Sequence variants of a minibinder against chloramphenicol acetyltransferase

The target was a bacterial chloramphenicol acetyltransferase.

Target sequence: MNYKVVDMEKYYRRGVYRHFTEDCKCSTSITSKIDVSKLIEYSKKTNTKFYINFLYILAKVLNSREDYRMQYLYDKQQLIVFDKINPANYIFHEDTETCTVVYTEYFEEYEKFYNSCVAEIGKAKKTREYGLDPENHPNYFDASYISWLSYESLNVELPDGYLYFLPIINWGKYREENGKFLMPVSVRLNHAVADGYLNAKVFMLLEKEINSLSLSS

Starting binder sequence: GVDLDAFARELEQMSEAELQAVFESTADQISDLRLEMGDPKTDARYEDLRGMLRRVMAEQARVEAARNQ

In silico complex, binder last:
């Protein structure tokens, strides 16, 4: 089973869930800079790709709590929690100025994730098809890298009232500031399943993982 | 640091298969560098590779147009 149905009698946010799915349908989108200096250093020392290392850490953080793995099934009118969510990351093709979406499976084992991600990126480089396949990949989160900008803010808008609970993540080009390398990260979460604290917690967990750097030891 | 005019002249001497191999190698390198952006040396190399890619694509288009006419 790839997901379970949330027992609404036991769901700790049940009291506010109805409010944010019926009366006040909104999301929070927070952009904040994360110090990625240690991740850059780790990537250089180990001769590994910063992009893949960050994607692993992001997937690890989002898989650490059920709140980040929730989705609404419209056909069943149910709140569900996926057992695991996988990044849907985007590979840009300079020649066509288009992207290919890659559905990269998350593995808790870093080396397995890293090697699988390298292989999937390699496949994406060889096609120019967009590759949308949500029917076969219902348990993904969006992970889009804006490599050209060290942006200040980014907000992804969805239609008014559309219930979509899986995370939408963006990050941008890091830039040196006062001896640190700061990277903008944007997290969009639906307020029905994640308040401002749970959104902010993504950033705190990302910084914790980067500062500990326990990827392959 | 790439002499793009010299590169373009090298491309004129290539077969269609050789042009395609250069295209694929150049596009592959661009994709890899984009994953590591944020450092001036990497940004400069990225711009060099973009210039090379434009030259390869222009030559491919020229060869295609010549074959169709």
């Amino acid at each position: 089973m790839n997901y379970k149905v949330v027992d609404m009698e036991k769901y700790y946010r049940r009291g506010v869930y109805r409010h944010f799915t019926e009366d006040c349908k909104c999301s929070t989108s927070i952009t904040s800079k994360i110090d990625v200096s240690k991740l850059i250093e780790y990537s250089k020392k180990t001769n590994t790709k910063f992009y893949i290392n960050f994607l692993y850490i992001l997937a690890k953080v989002l898989n650490s709590r059920e709140d980040y793995r929730m989705q609404y099934l419209y056909d069943k009118q149910q709140l569900i929690v996926f057992d695991k969510i996988n990044p849907a990351n985007y590979i840009f093709h300079e020649d066509t100025e288009t992207c290919t979406v890659v559905y990269t499976e998350y593995f808790e084992e870093y080396e397995k994730f890293y090697n699988s991600c390298v292989a999937e990126i390699g496949k994406a480089k060889k096609t120019r098809e967009y590759g949308l396949d949500p029917e076969n990949h219902p348990n993904y989160f969006d992970a889009s890298y804006i490599s050209w900008l060290s942006y200040e803010s980014l907000n992804v808008e969805l239609p008014d009232g559309y219930l979509y609970f899986l995370p939408i993540i963006n990050w941008g080009k890091y830039r040196e500031e006062n001896g640190k390398f700061l990277m903008p990260v944007s997290v969009r979460l639906n307020h029905a399943v994640a308040d401002g604290y749970l959104n902010a917690k993504v950033f705190m967990l990302l910084e914790k993982e980067i500062n500990s750097l326990s990827l392959s030891s | 640091g790439v002499d793009l005019d010299a590169f373009a002249r090298e491309l004129e001497q290539m077969s269609e298969a050789e042009l395609q191999a250069v295209f694929e190698s150049t596009a592959d390198q661009i994709s890899d560098l984009r994953l590591e952006m944020g450092d001036p040396k990497t940004d400069a190399r990225y711009e060099d590779l973009r210039g090379m890619l434009r030259r390869v694509m222009a030559e491919q288009a020229r060869v295609e147009a010549a074959r169709n006419q």

All structures were predicted, and every statement about binding was computed from them rather than measured.

The first candidate had phenylalanine in place of Tyr46, in the binder's third helix, and the edit was predicted to be tolerated. Removing the hydroxyl ended hydrogen bonds to target Glu94 and Trp148, leaving the ring only grazing Glu94. Binder Arg34 and Met37 also lost contacts, but Leu35 gained some with target Lys49, Tyr51 and Ile121, which may have compensated. The starting design remained the parent, the best design so far.

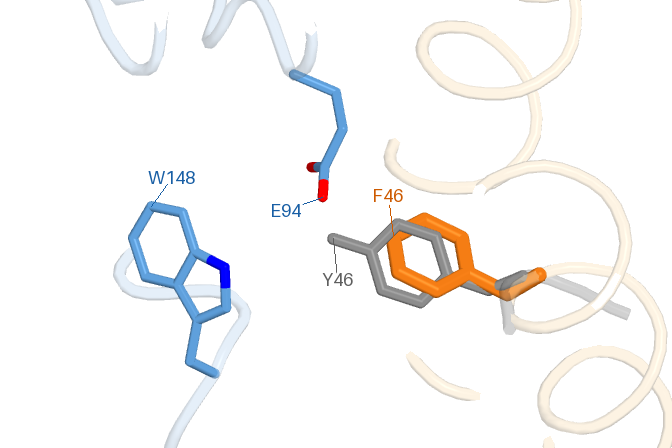
Phenylalanine in place of Tyr46 near target Glu94 and Trp148, with the old side chain gray, the new one orange and target residues blue. The close-ups each come from a single predicted structure, whose polar contacts are dashed; some don't hold up in repeat predictions, and the text doesn't count them.

Aspartate in place of Glu36, in the second helix, left predicted binding about the same. The shorter acid kept the hydrogen bond to the backbone of target Phe50 and formed a salt bridge with Lys49, where glutamate had rested against both residues. Either acid apparently suited this spot, and the parent was retained.

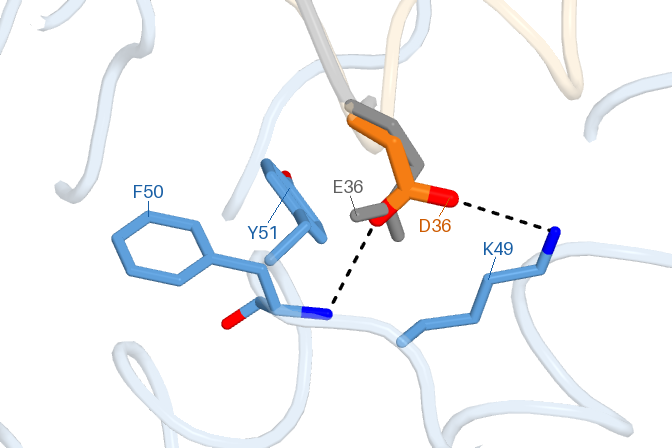
Aspartate in place of Glu36, with target Lys49, Phe50 and Tyr51.

The next candidate combined glutamate in place of Arg34, in the second helix, with leucine in place of Met37, in the following loop, and was predicted to bind far worse. It could not be positioned reliably on the target. In the parent, Arg34 lay against target Phe92, Ser147 and Trp148 and formed a salt bridge with Glu94, while Met37 touched target Lys173. Repulsion between the new glutamate and Glu94 was a plausible cause, although the edits were not tested separately. The pair was discarded.

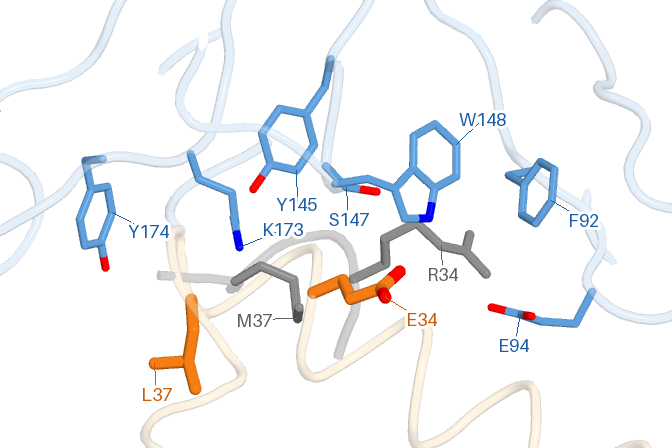
Glutamate in place of Arg34 and leucine in place of Met37, with target residues including Phe92, Glu94, Trp148 and Lys173.

With histidine in place of Phe23, in the second helix, the modelled interface improved. Phenylalanine had simply rested against Asp95 in a target loop; histidine preserved that contact and added a hydrogen bond. A polar ring probably made a better neighbour for the carboxylate than a hydrocarbon ring did. This candidate became the parent.

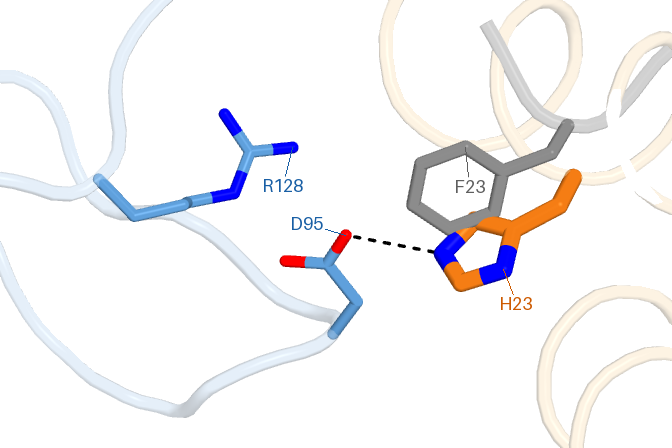
Histidine in place of Phe23, with target Asp95 and Arg128.

Isoleucine in place of Leu35, also in the second helix, was predicted to be damaging. Leucine reached both Tyr51 and Ile121 of the target, whereas isoleucine reached only Tyr51. Binder Tyr46 also lost its packing against target Trp148, although Arg34 gained a hydrogen bond to the backbone of target Tyr90. Since the two isomers are similarly hydrophobic, the result suggested that branching close to the backbone fitted this site less well. Leu35 was kept.

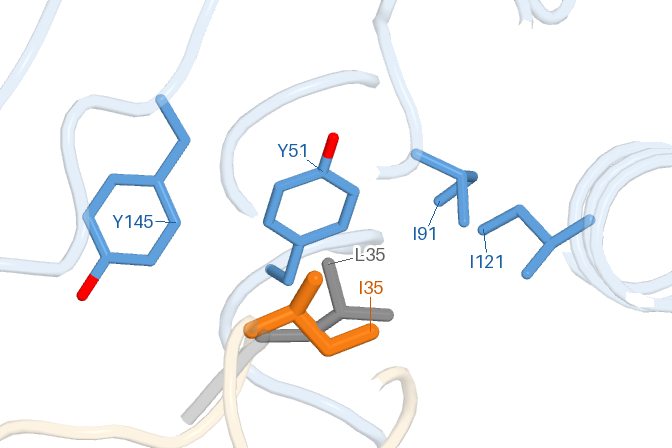
Isoleucine in place of Leu35, with target Tyr51, Ile91, Ile121 and Tyr145.

One helical turn earlier, valine in place of Ser31 gave a candidate predicted to bind more tightly. Serine had contacted target Lys125, and valine additionally reached Ile91 on a target strand. The added nonpolar packing appeared to outweigh a lost contact between binder Met37 and target Lys173. Val31 was carried forward alongside His23.

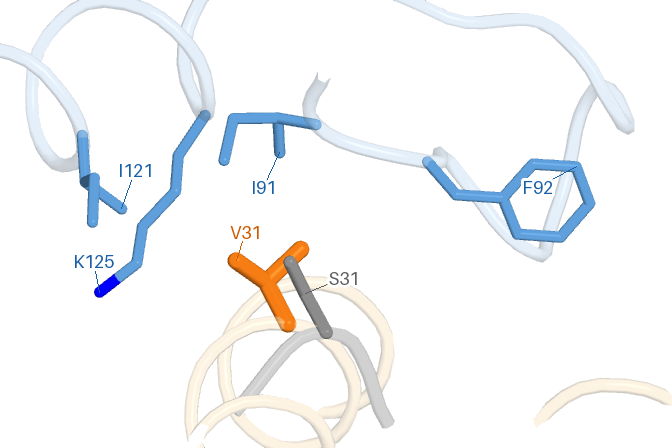
Valine in place of Ser31, with target Ile91, Phe92, Ile121 and Lys125.

Lysine in place of Arg34, together with phenylalanine in place of Arg50 in the third helix, was predicted to be tolerated. Lysine preserved the salt bridge to target Glu94 and the hydrogen bond to Ser147, but not arginine's packing against Phe92 and Trp148. At binder position 50, phenylalanine gave up a salt bridge to Glu94 and scarcely reached it. A positive charge at position 34 may have been enough to satisfy this acid. With no gain, the parent kept both arginines.

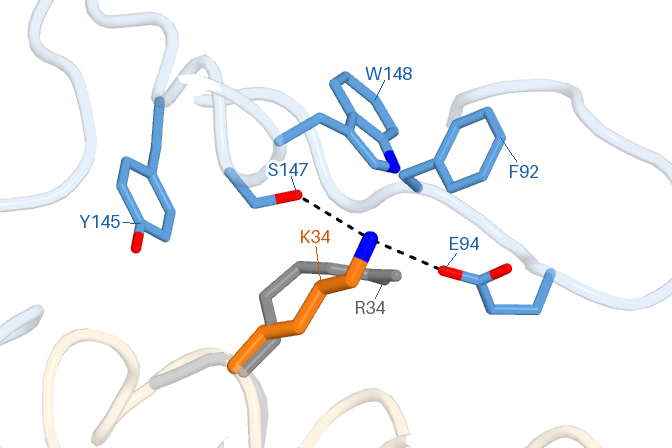
Lysine in place of Arg34, with target Phe92, Glu94, Tyr145, Ser147 and Trp148.

Glutamine in place of Glu59, in the third helix, made no appreciable difference to predicted binding. Neither side chain had a persistent contact with the target, so removing the charge presumably had little to act on. The edit was not adopted.

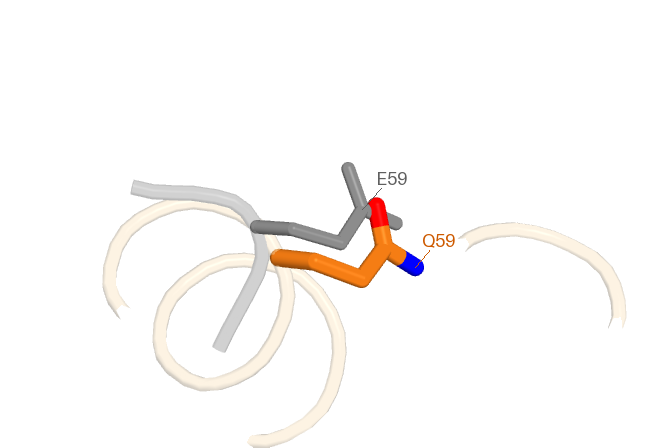
Glutamine in place of Glu59, with no target residue near enough to be drawn.

When proline was put in place of Glu36, the modelled interface deteriorated. In the current parent, glutamate formed a salt bridge with target Lys49, whereas proline only brushed Tyr174. Besides losing that pairing, proline lacks a backbone amide hydrogen and restricts backbone geometry, so it may have strained the end of the second helix. The parent was unchanged.

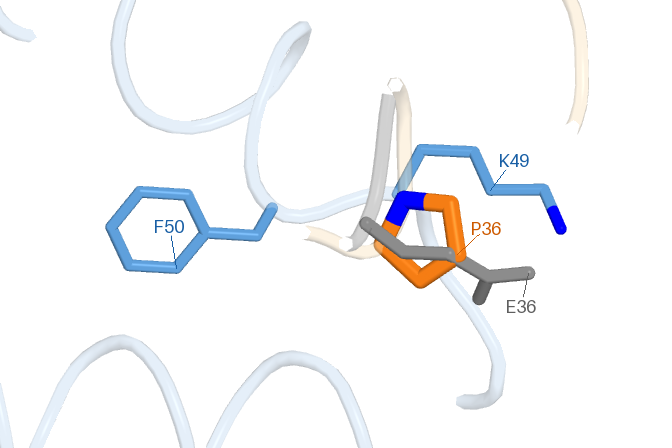
Proline in place of Glu36, with target Lys49 and Phe50.

Asparagine in place of Glu36, combined with leucine in place of Met37, was predicted to be advantageous. The contacts did not explain why. Asparagine exchanged the salt bridge to target Lys49 for glancing contact with Thr48, Lys49 and Phe50. Leucine, like methionine, only skimmed target Tyr145, Ser147 and Tyr174, and binder Asp43 lost its salt bridge to target Lys173. Neither edit could be credited alone, and both entered the parent. The result did suggest that the earlier losses owed more to proline's backbone effects than to the missing Lys49 pairing, and more to Glu34 than to Leu37.

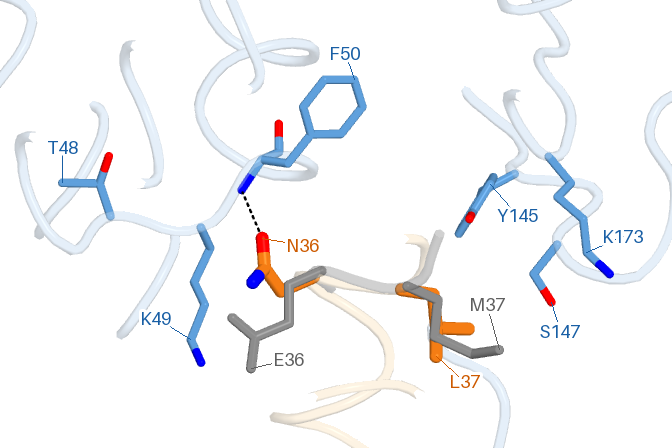
Asparagine in place of Glu36 and leucine in place of Met37, with target Thr48, Lys49, Phe50, Tyr145, Ser147 and Lys173.

A candidate with lysine in place of Asp39, in the loop between the second and third helices, was predicted to bind much more weakly. Aspartate had made only marginal contact with target Lys44 and Tyr174, while lysine lay against Phe181 in an altered pose. Binder Leu35 lost its packing against target Lys49 and Ile121 and its backbone hydrogen bond with Tyr51. New contacts, including a salt bridge from binder Asp28 to target Lys126, did not make up for this. A positive charge near Lys44 may have displaced the loop, and Asp39 was retained.

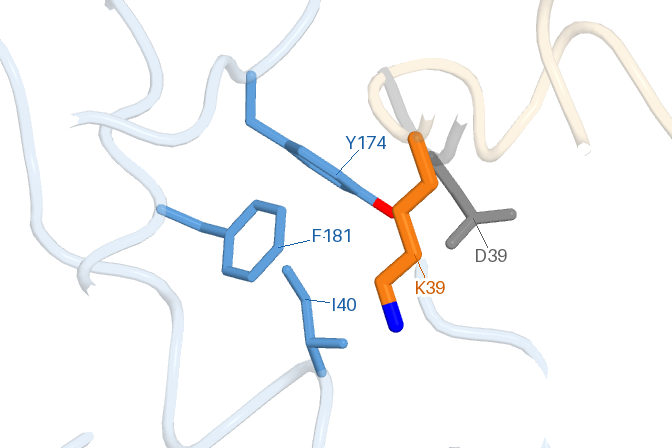
Lysine in place of Asp39, with the old binder laid onto the new pose and target Ile40, Tyr174 and Phe181 drawn.

With threonine in place of Leu53, in the third helix, the design was predicted to bind worse. Leucine spanned target Glu94 and Asp95, but the smaller threonine reached only Asp95. Glu94 also lost its salt bridge with binder Arg34 and its packing with Tyr46, although the backbone of binder Leu37 gained a hydrogen bond to target Tyr174. Leucine may have helped hold Glu94 among its partners, and it stayed in the parent.

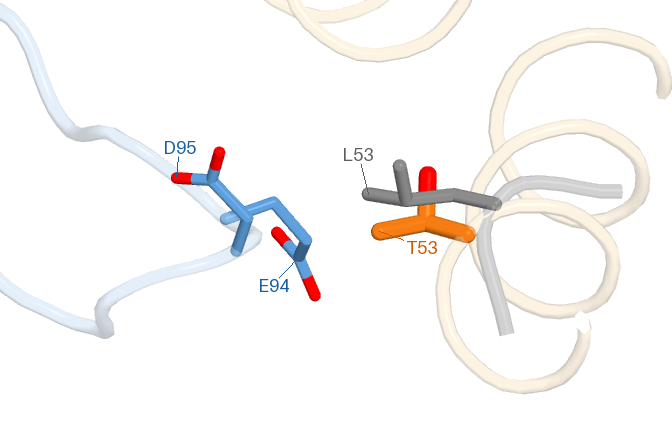
Threonine in place of Leu53, with target Glu94 and Asp95.

Lysine in place of Ile30, in the second helix, and tyrosine in place of Gly38, in the loop, were together predicted to be severely damaging. No dependable bound arrangement emerged. In the parent, Ile30 lay against target Glu94 and Gly38 just reached target Tyr174. Lost packing at position 30 or a bulky ring in a loop suited to glycine could each have been responsible. Neither edit was kept.

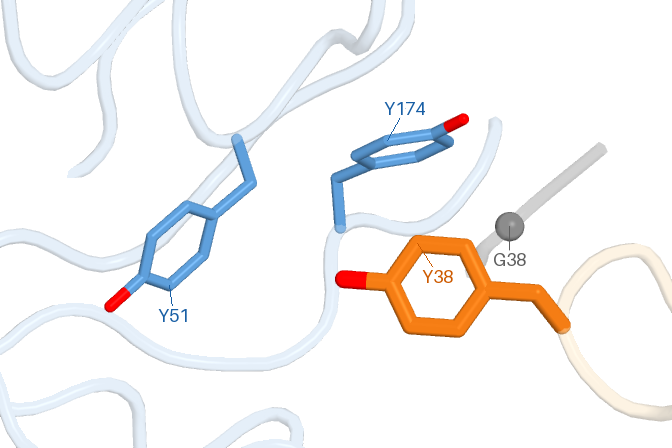
Tyrosine in place of Gly38, with the variant laid onto the parent's pose and target Tyr51 and Tyr174 drawn.

Isoleucine in place of Gly38 was then paired with tyrosine in place of Leu53, and the modelled interface deteriorated sharply. Isoleucine gained packing against target Ile40, Lys44 and Phe50 and a backbone hydrogen bond to Tyr174, while tyrosine, like leucine, spanned target Glu94 and Asp95. However, binder His23 lost its hydrogen bond to Asp95, and binder Tyr46 its packing against Glu94. Added bulk may have shifted the binder against this acidic loop. Both candidates lacking Gly38 fared badly, but neither isolated that position. The parent again stood.

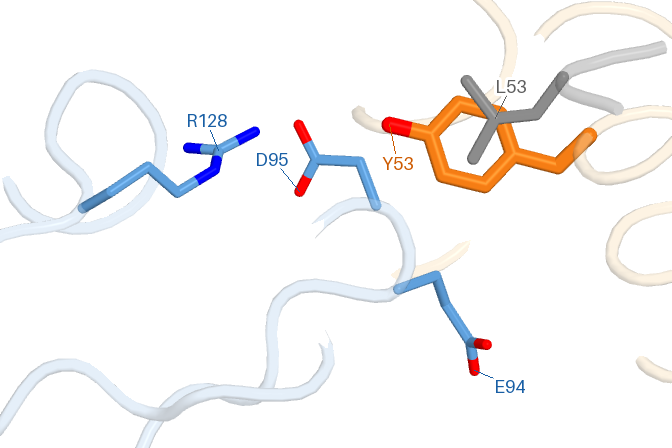
Tyrosine in place of Leu53, with target Glu94, Asp95 and Arg128.

Alanine in place of Leu33, in the second helix, gave a candidate predicted to bind more weakly. Neither residue consistently touched the target, yet target Glu94 lost its salt bridge with binder Arg34 and its packing with Tyr46. The effect was probably indirect, with leucine supporting the binder's fold and so positioning these side chains. Leu33 was retained.

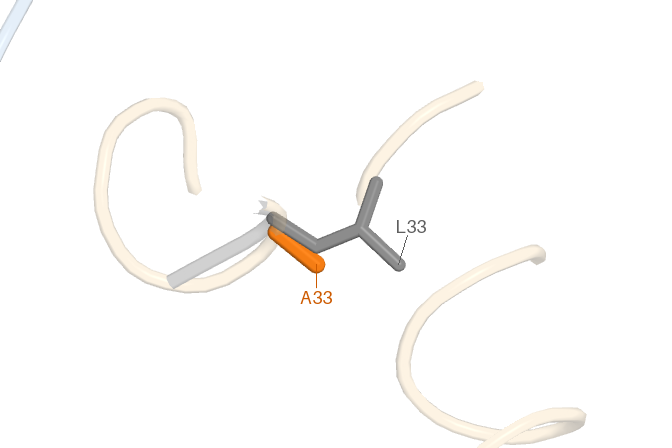
Alanine in place of Leu33, with no target residue near enough to be drawn.

The best design overall carried His23, Val31, Asn36 and Leu37. It was predicted to bind far better than the starting design, and its interface was modelled with confidence.

Final binder sequence: GVDLDAFARELEQMSEAELQAVHESTADQIVDLRLNLGDPKTDARYEDLRGMLRRVMAEQARVEAARNQ

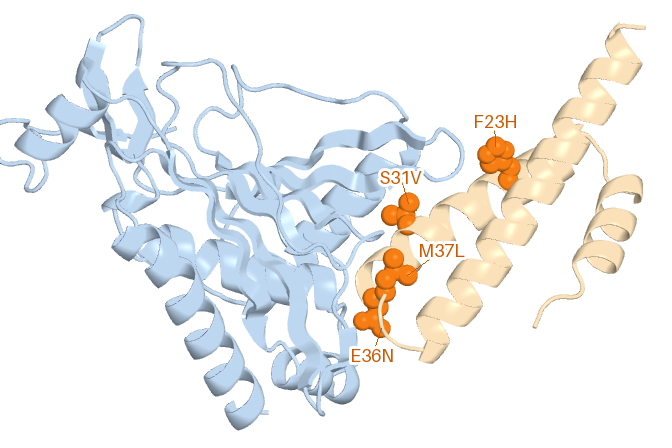
The whole final complex, with the target pale blue, the binder pale orange and side chains that differ from the start as orange spheres.

The predictions favored a binder that closely surrounded the target's acidic Glu94 and Asp95. This meant a hydrogen-bonding ring at binder position 23, a positive side chain at 34 and leucine at 53. Binder Ile30, Tyr46, Arg50 and Met57 completed this patch, although the Tyr46 hydroxyl and the Arg50 charge each appeared dispensable. A second patch favored well-fitted nonpolar side chains: valine at 31 against target Ile91 and Lys125, and leucine at 35 against target Lys49, Tyr51 and Ile121. Binder Asp28 and Asp32 also engaged Lys125, and Asn36 and Leu37 were favored as a pair despite little direct contact.

The predictions disfavored isoleucine at 35, proline at 36, lysine at 39, and smaller replacements for Leu33 or Leu53. On the less certain evidence of paired edits, they also disfavored an acid at 34 and bulk at 38, and left lysine at 30 and tyrosine at 53 suspect. Extra contacts elsewhere did not rescue predicted binding once the fit around binder Leu35 or the target's acidic loop had loosened.